Nanobody variants against a DUF892 family protein

The surface covered by the binder is a patch of helices and adjoining loops on a DUF892 family protein from Rubrobacteraceae, with hydrophobic, polar and charged side chains lying close together. The binder is a 116-residue nanobody, whose three variable loops, CDR1 to CDR3, sit on a conserved framework.

Target sequence: MSDTQGLRRKLVEYVEYVRALEQNVLLQLDSLILNTRDPELAGIFRQHKEETRDQQRRLRERRTALGRGLGLSSARKDLAAIAAAQVKGVGDVLRPDKGVQNARDAFVTEHAEIAAYELLGRLAERAGDRETAEVARVNRAEEEAMAARIAENWDRFLDLDLREQGLGSRA

Starting nanobody: QLQLVESGGGLVQAGGSMRLSCAASGSIRGLMIGWHRQAPGKQRELVAAIYDDRQDYDDSVKGRFTISRDNTKNTVYLQMNSLKVEDTAVYYCARLSTGMFGDHYWGQGTQVTVSS

Here is the predicted structure of the unmutated complex.
Amino acid sequence: MSDTQGLRRKLVEYVEYVRALEQNVLLQLDSLILNTRDPELAGIFRQHKEETRDQQRRLRERRTALGRGLGLSSARKDLAAIAAAQVKGVGDVLRPDKGVQNARDAFVTEHAEIAAYELLGRLAERAGDRETAEVARVNRAEEEAMAARIAENWDRFLDLDLREQGLGSRA
Amino acid sequence: QLQLVESGGGLVQAGGSMRLSCAASGSIRGLMIGWHRQAPGKQRELVAAIYDDRQDYDDSVKGRFTISRDNTKNTVYLQMNSLKVEDTAVYYCARLSTGMFGDHYWGQGTQVTVSS
Repeated sequence: MSDTQGLRRKLVEYVEYVRALEQNVLLQLDSLILNTRDPELAGIFRQHKEETRDQQRRLRERRTALGRGLGLSSARKDLAAIAAAQVKGVGDVLRPDKGVQNARDAFVTEHAEIAAYELLGRLAERAGDRETAEVARVNRAEEEAMAARIAENWDRFLDLDLREQGLGSRA
Repeated sequence: QLQLVESGGGLVQAGGSMRLSCAASGSIRGLMIGWHRQAPGKQRELVAAIYDDRQDYDDSVKGRFTISRDNTKNTVYLQMNSLKVEDTAVYYCARLSTGMFGDHYWGQGTQVTVSS
């Protein structure tokens, strides 16, 4: 296998990993929207849900294009299963109306995505796939902006959590 | 661990109605439960979710689908009215999580086929 063909097969595997990550992110956003009682904060998650849908579409288009070039089926279930197994993670027991925990989990999620897109972009460049590198750049920028939106609202998330605990305006 | 079993799917003509049930093996009080669907060639996406007194719906089903629950039967329902061919999918019930690597508990799904 040539270095270029080997790199492009590795790229397909990593695209599948990032697709699985984004699928779980979409599910997390559905939960965050339902669980967040502050309408402005829920609106931030709802906006990002639409961004995540766009990110999924861009990744799906790249996966299809890369699969054709390598003779891989777009429905390779073994790659999807391997990718899904790699996104299993830490404590995720739902705690409704826990603004601090929601903010923490969302912020960690954005940084996992930022790291994934950084590596995807660098791998795509080495594989000579400028289109996938551009998708990684665009998607990473959206995740960086979302992480900033969460960070701009730490006190608002904290206030939500304290109110739900009965500690909001009392010291 | 919580188990979820979907039922109620089948074949229906466009414009028709169908009710899906999601029976839980334990209490659903305080849980976020959602219905998702996966059409051929598409990714699994949320259709409707319920938590306490709150519901959320995908824009494509608003006004046509209603999610509800019966805590005494530990069951969540999806009433689907004015069905369209585009609603054809496998429908999955799940316990939702806020964590990115959430331990969503999925059933095996129930097929809904809407014929024109």

All structures and binding changes here are computational predictions, and none is confirmed by measurement. Residues are numbered sequentially along each chain, without an antibody numbering scheme. Each variant is built from, and compared with, the parent sequence, meaning the best design up to that point.

1. With Y51W, the modelled complex seems more loosely bound. The swap replaces a CDR2 tyrosine with a larger aromatic side chain that lacks the hydroxyl. Neither nanobody can be placed reliably on the target, so contacts cannot explain the difference. Tyr51 stays.

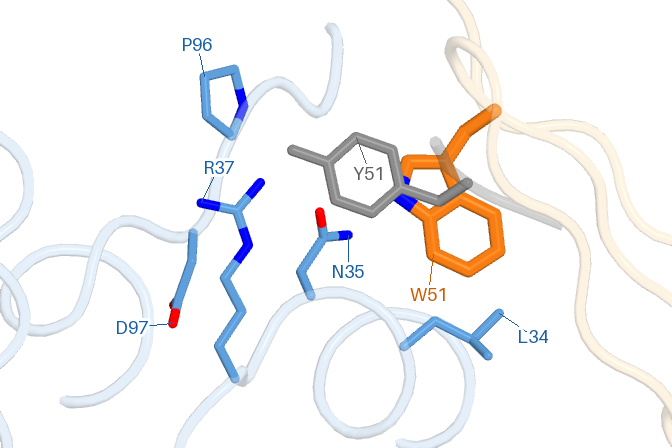
Y51W with target Leu34, Asn35, Arg37, Pro96 and Asp97; in close-ups the old side chain is gray, the new one orange and the target's residues blue. Each close-up shows one of several predicted models, with close polar atoms joined by dashes; only those that persist from model to model count as bonds in the text.

2. Relative to the parent sequence, A49M/S97N is predicted to bind worse. Both swaps enlarge a small side chain, one in CDR2 and one in CDR3. The binding geometry is uncertain before and after, and the two effects cannot be separated. Neither swap is kept.

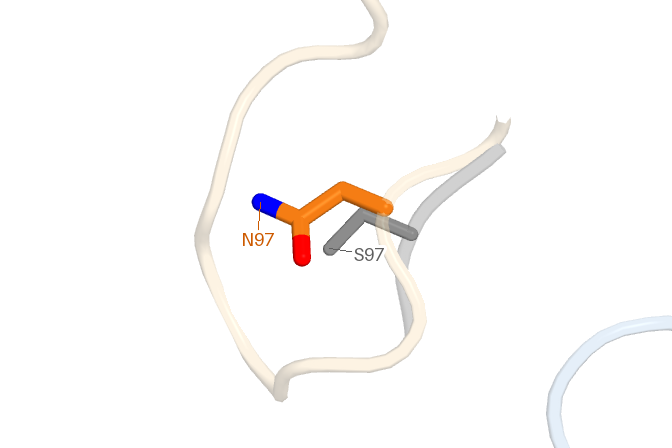
S97N, with the old binder laid onto the new pose and no target residue close enough to draw.

3. The computed affinity conferred by M32Y trails that of the parent sequence. A flexible CDR1 methionine becomes a rigid ring with a polar tip. Without a trustworthy pose for either design, the cause remains open, and Met32 is retained.

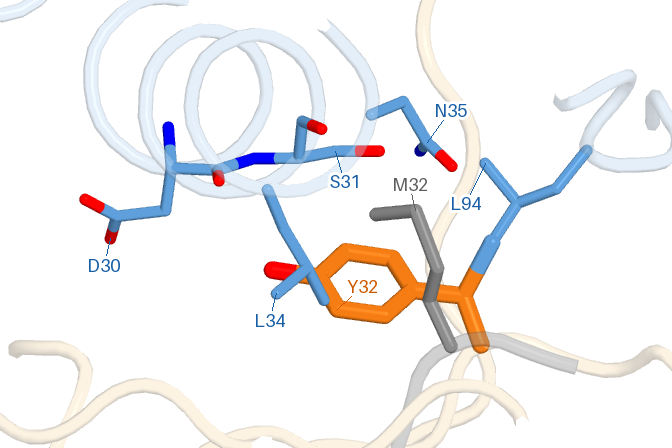
M32Y with target Asp30, Ser31, Leu34, Asn35 and Leu94.

4. If the binder acquires F101W/H104F, the complex is expected to be less stable. Both swaps add aromatic bulk to CDR3, yet the nanobody still has no well-defined position from which to read contacts. The pair is dropped.

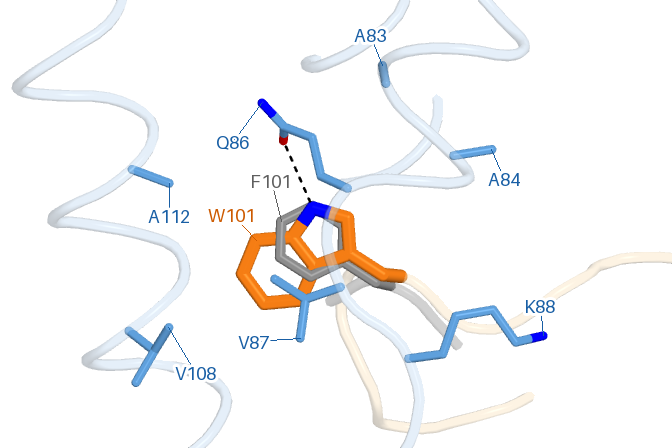
F101W with target Ala83, Ala84, Gln86, Val87, Lys88, Val108 and Ala112.

5. When M100I is made, the parent sequence remains the better predicted binder. This CDR3 position stays hydrophobic but becomes shorter and branched near the backbone. Both models are too uncertain to show why that matters, and the swap is set aside.

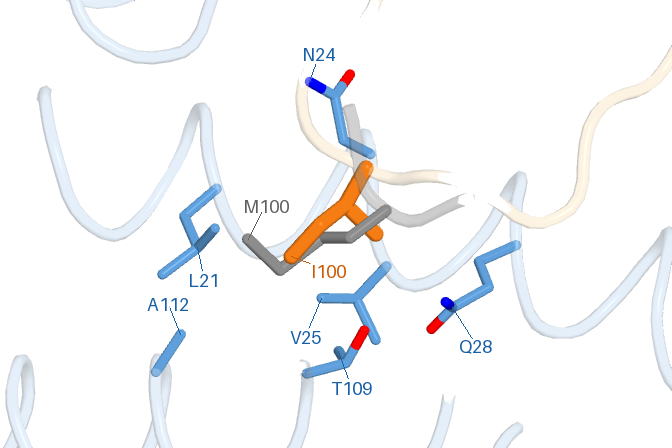
M100I with target Leu21, Asn24, Val25, Gln28, Thr109 and Ala112.

6. The D52S/D56E variant looks like a better binder than the parent sequence in the prediction. A well-defined pose now appears. In CDR2, Glu56 lies against target Ile33 and Leu34 and forms a salt bridge with target Arg46, while Ser52 makes no consistent contact. Glutamate's extra methylene plausibly lets it cover the hydrophobic pair and still reach the arginine, although this variant does not separate the swaps. Both are carried forward.

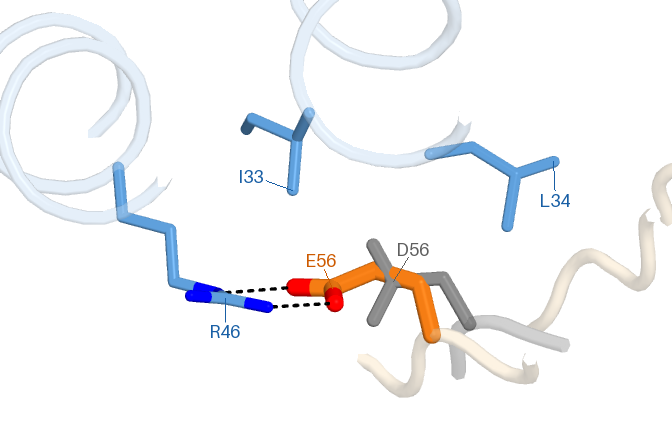
D56E with target Ile33, Leu34 and Arg46.

7. With E56Y, the modelled complex seems far more loosely bound. Tyrosine cannot replace the salt bridge from binder Glu56 to target Arg46, and the pose becomes uncertain again. A ring could in principle cover target Ile33 and Leu34, so the result suggests that charge or a slender shape matters here. Glu56 stays.

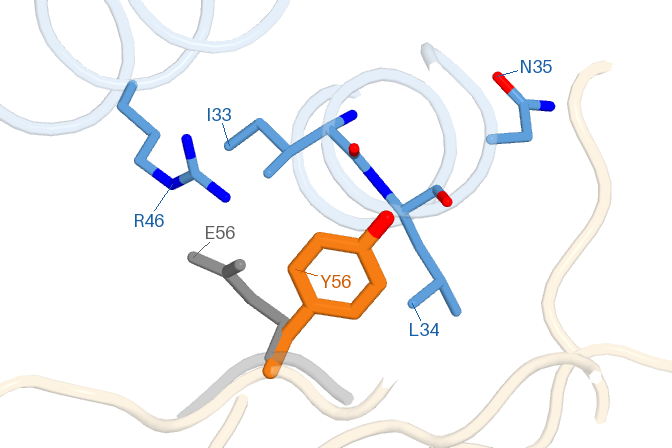
E56Y laid onto the earlier design's pose, with target Ile33, Leu34, Asn35 and Arg46.

8. Relative to the parent sequence, Q55I is predicted to bind better. This CDR2 residue only grazes target Leu34, whether it is glutamine or isoleucine, so the contacts do not account for the gain. A branched side chain might steady the local backbone, but that is conjecture. Ile55 joins the parent sequence.

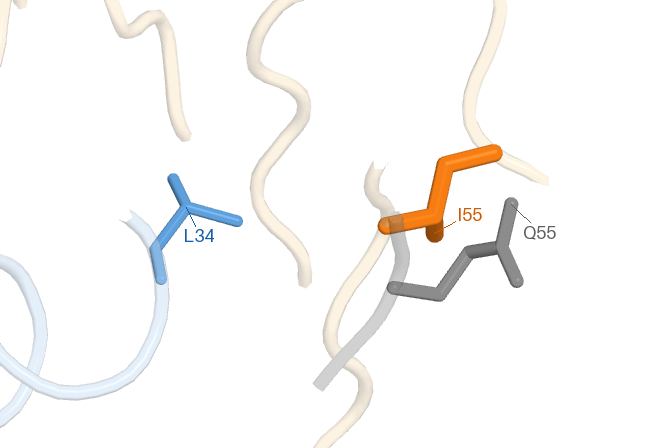
Q55I with target Leu34.

9. The computed affinity conferred by R54Y/G102T falls far below that of the parent sequence. Beforehand, Arg54 in CDR2 rests against target Leu34 and Arg37, and Gly102 in CDR3 has no lasting contact. Afterwards the nanobody has no dependable placement. Losing the arginine's fit, the glycine's backbone freedom or both could be responsible. Neither swap is kept.

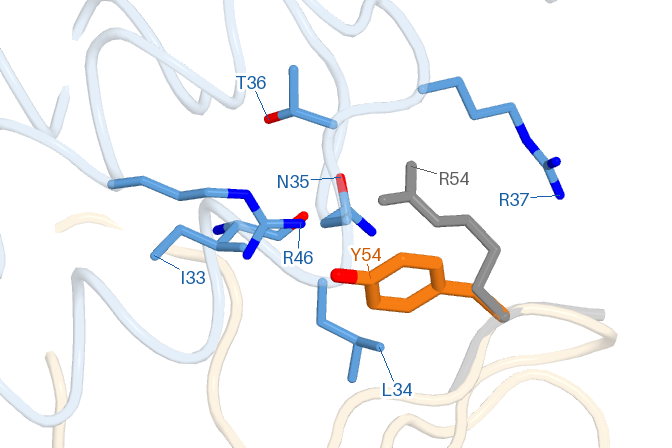
R54Y laid onto the earlier design's pose, with target Ile33, Leu34, Asn35, Thr36, Arg37 and Arg46.

10. If the binder acquires S52D/M100R, the complex is expected to be more stable. Binder Ser52 only brushes target Arg37, whereas the restored Asp52 forms a salt bridge with it. In CDR3, Arg100 keeps methionine's contact with target Asp105, adds a salt bridge to it and reaches target Val108, although it also nears the like-charged target Arg104. Binder Phe101 gains contact with target Ala112. Better charge pairing is a likely reason, with each swap's share unknown. Both are carried forward.

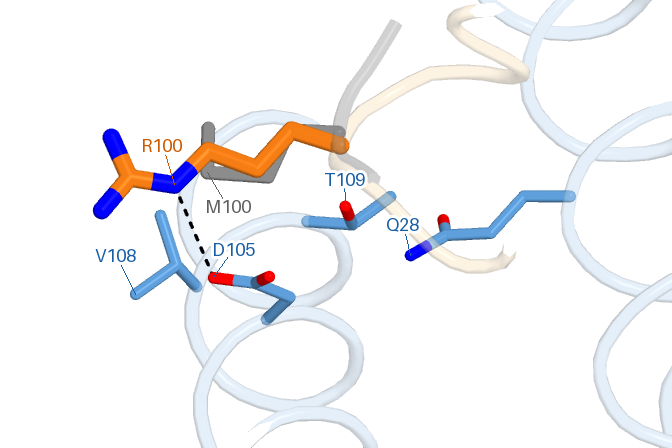
M100R with target Gln28, Asp105, Val108 and Thr109.

11. When G102F is made, the parent sequence is by far the better predicted binder. Binder Gly102 lightly touches target Asn24, Leu27 and Gln28, while Phe102 instead skims target Lys88. Binder Glu56 gains contact with target Ile33, but Met32 leaves target Asp97, and Arg54 loses both its contact with target Leu34 and its closeness to the charge of target Arg37. The ring probably does not fit where glycine sits, disturbing other loops too. Gly102 stays.

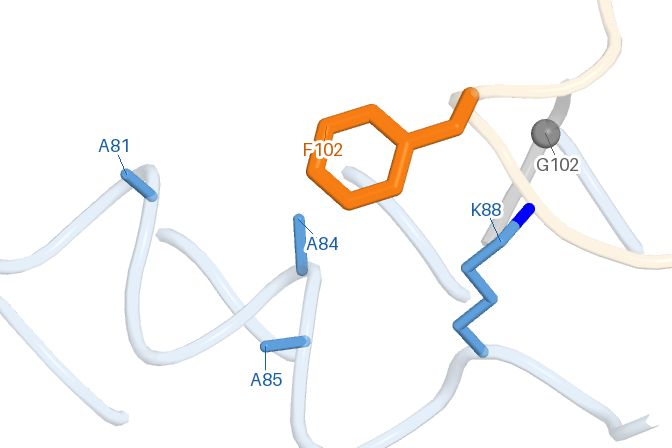
G102F, with the old binder laid onto the new pose, and target Ala81, Ala84, Ala85 and Lys88.

12. The E56H variant looks like a much worse binder than the parent sequence in the prediction. Binder Glu56 contacts target Leu34 and pairs with target Arg46, and with histidine no reliable pose remains. Two largely uncharged rings now give the same result here, supporting the inference that the site prefers a flexible acid. Glu56 is retained.

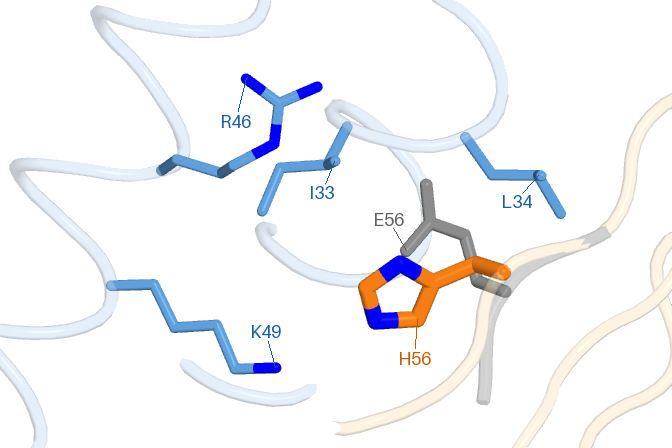
E56H with target Ile33, Leu34, Arg46 and Lys49.

13. With L96M, the modelled complex seems more tightly bound. Leu96 in CDR3 makes only glancing contact with target Ser31, Leu34 and Asp97, whereas Met96 settles against target Asp30, Ser31 and Leu34. The unbranched chain probably follows the helix surface more closely. Elsewhere, binder Met32 gains target Ser31 and binder Asp103 gains target Gly91, while Arg54 loses its packing against target Leu34 and Arg100 no longer sits near target Arg104. Met96 joins the parent sequence.

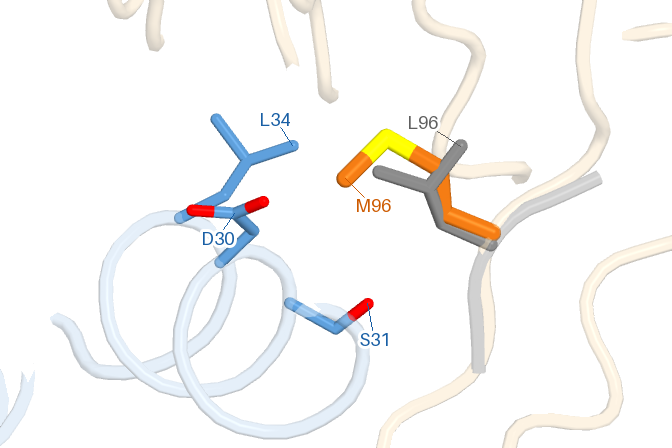
L96M with target Asp30, Ser31 and Leu34.

14. Relative to the parent sequence, R95F/R100N is predicted to bind far worse. In CDR3, Arg95 lies against target Val93 and hydrogen-bonds to its backbone, while Phe95 hardly reaches it. Asn100 loses arginine's contact with target Val108. Binder Thr98 also gives up hydrogen bonds to target Arg95 and Asp97, and Met32 leaves target Ser31. New contacts from binder Met32 and Tyr51 to target Pro96, and from Asp103 to target Lys88, apparently do not compensate. Either swap could be responsible, and both are dropped.

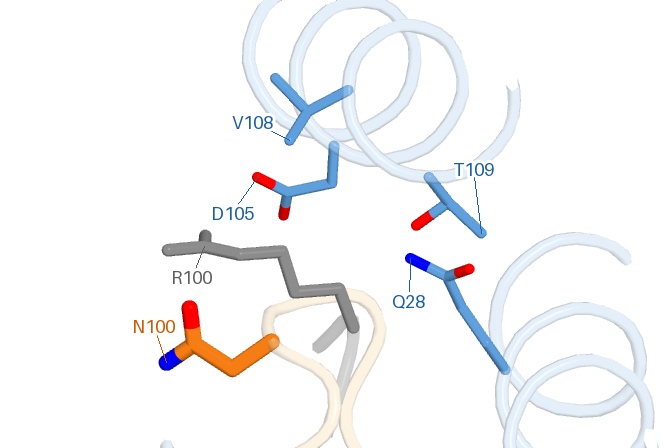
R100N with target Gln28, Asp105, Val108 and Thr109.

15. The computed affinity conferred by D58W trails that of the parent sequence. Asp58 in CDR2 forms a salt bridge with target Arg53, which tryptophan merely brushes. Target Leu34 loses binder Met96 but regains Arg54, binder Asp103 meets target Gly89, and binder Arg100 again approaches target Arg104. The missing charge pair is the simplest explanation, and Asp58 stays.

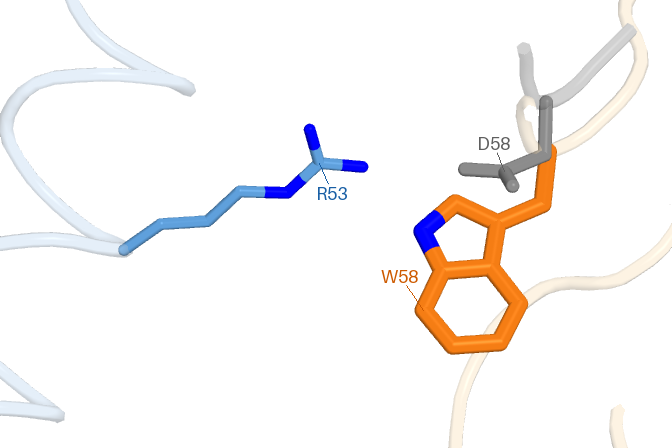
D58W with target Arg53.

16. If the binder acquires G99R, the complex is expected to be far less stable. Gly99 in CDR3 lightly touches target Gln28, Arg95 and Asp105, whereas Arg99 lies against target Val93 in a shifted pose. Binder Thr98 loses its backbone hydrogen bond to target Gln28 and its packing with target Ser31 and Leu32. The long side chain probably displaces the loop, at a cost that a new salt bridge from binder Glu45 to target Arg53 cannot cover. Gly99 is retained.

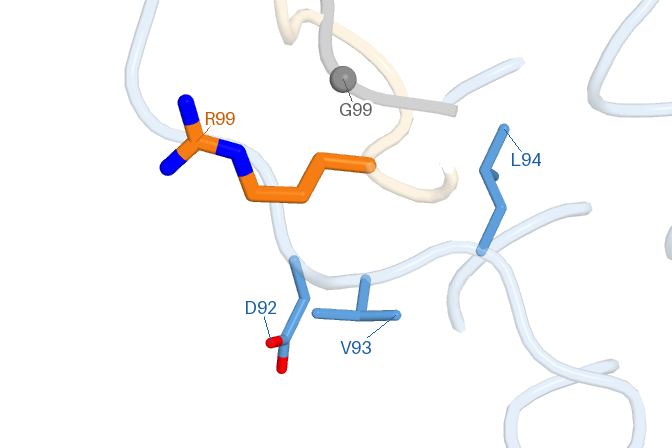
G99R, with the old binder laid onto the new pose, and target Asp92, Val93 and Leu94.

17. When S97N is made alone, the parent sequence remains the better predicted binder. This CDR3 position keeps its backbone hydrogen bond to target Ser31, but its neighbours lose contacts: Met96 leaves target Leu34, and Thr98 loses hydrogen bonds to target Arg95 and Asp97. The larger side chain seems to nudge the loop out of place. Ser97 stays.

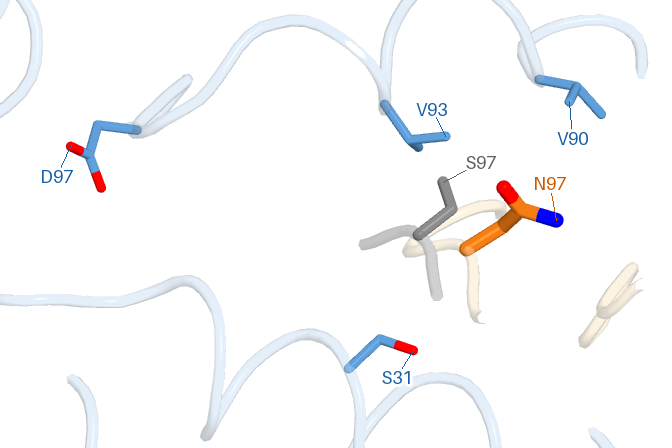
S97N with target Ser31, Val90, Val93 and Asp97.

The best design overall is variant 13, which is predicted to bind far better than the starting nanobody and has a confidently modelled interface. It differs from the start by Q55I/D56E/L96M/M100R, since position 52 returns to aspartate.

Final nanobody: QLQLVESGGGLVQAGGSMRLSCAASGSIRGLMIGWHRQAPGKQRELVAAIYDDRIEYDDSVKGRFTISRDNTKNTVYLQMNSLKVEDTAVYYCARMSTGRFGDHYWGQGTQVTVSS

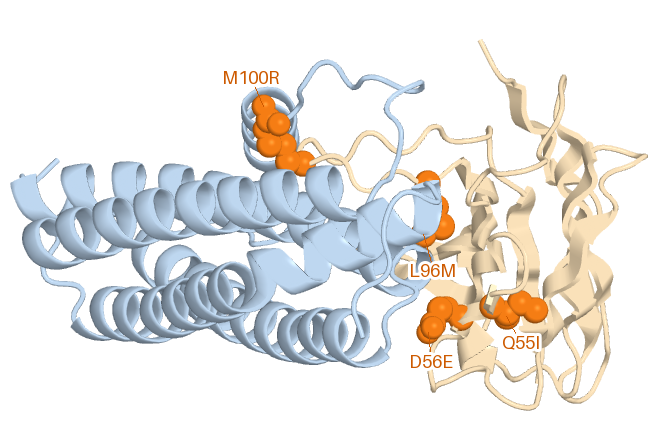
The whole final complex, with the target pale blue, the binder pale orange and the side chains that differ from the start as orange spheres.

The predictions favor a binder whose CDR2 meets the target's arginines with acids: Asp52 and Asp53 for target Arg37, Glu56 for target Arg46, and Asp58 for target Arg53. Around target Leu34, they favor packing by binder Met32, Tyr51 and a flexible Met96, with binder Arg54 hydrogen-bonding to the nearby target backbone. Isoleucine is preferred to glutamine at binder position 55, for reasons the contacts do not show.

In CDR3, they favor small residues at 97, 99 and 102, plausibly to keep the loop seated and preserve the hydrogen bonds from Thr98 to target Gln28, Arg95, Asp97 and Asn102. Binder arginines at 95 and 100 reach target Val93 and Val108, though neither arginine is tested alone and the salt bridge to target Asp105 is absent from the final model. Framework residues Gln43, Arg44, Leu46 and Trp106 also touch the target, but their preferences are untested.

The predictions argue against replacing the acids at binder positions 56 and 58 with rings, or putting bulk in place of Gly99 or Gly102. Every variant that introduces an aromatic side chain is predicted to bind worse, so the favored approach on this surface is matched charges, flexible packing and an undisturbed CDR3 backbone.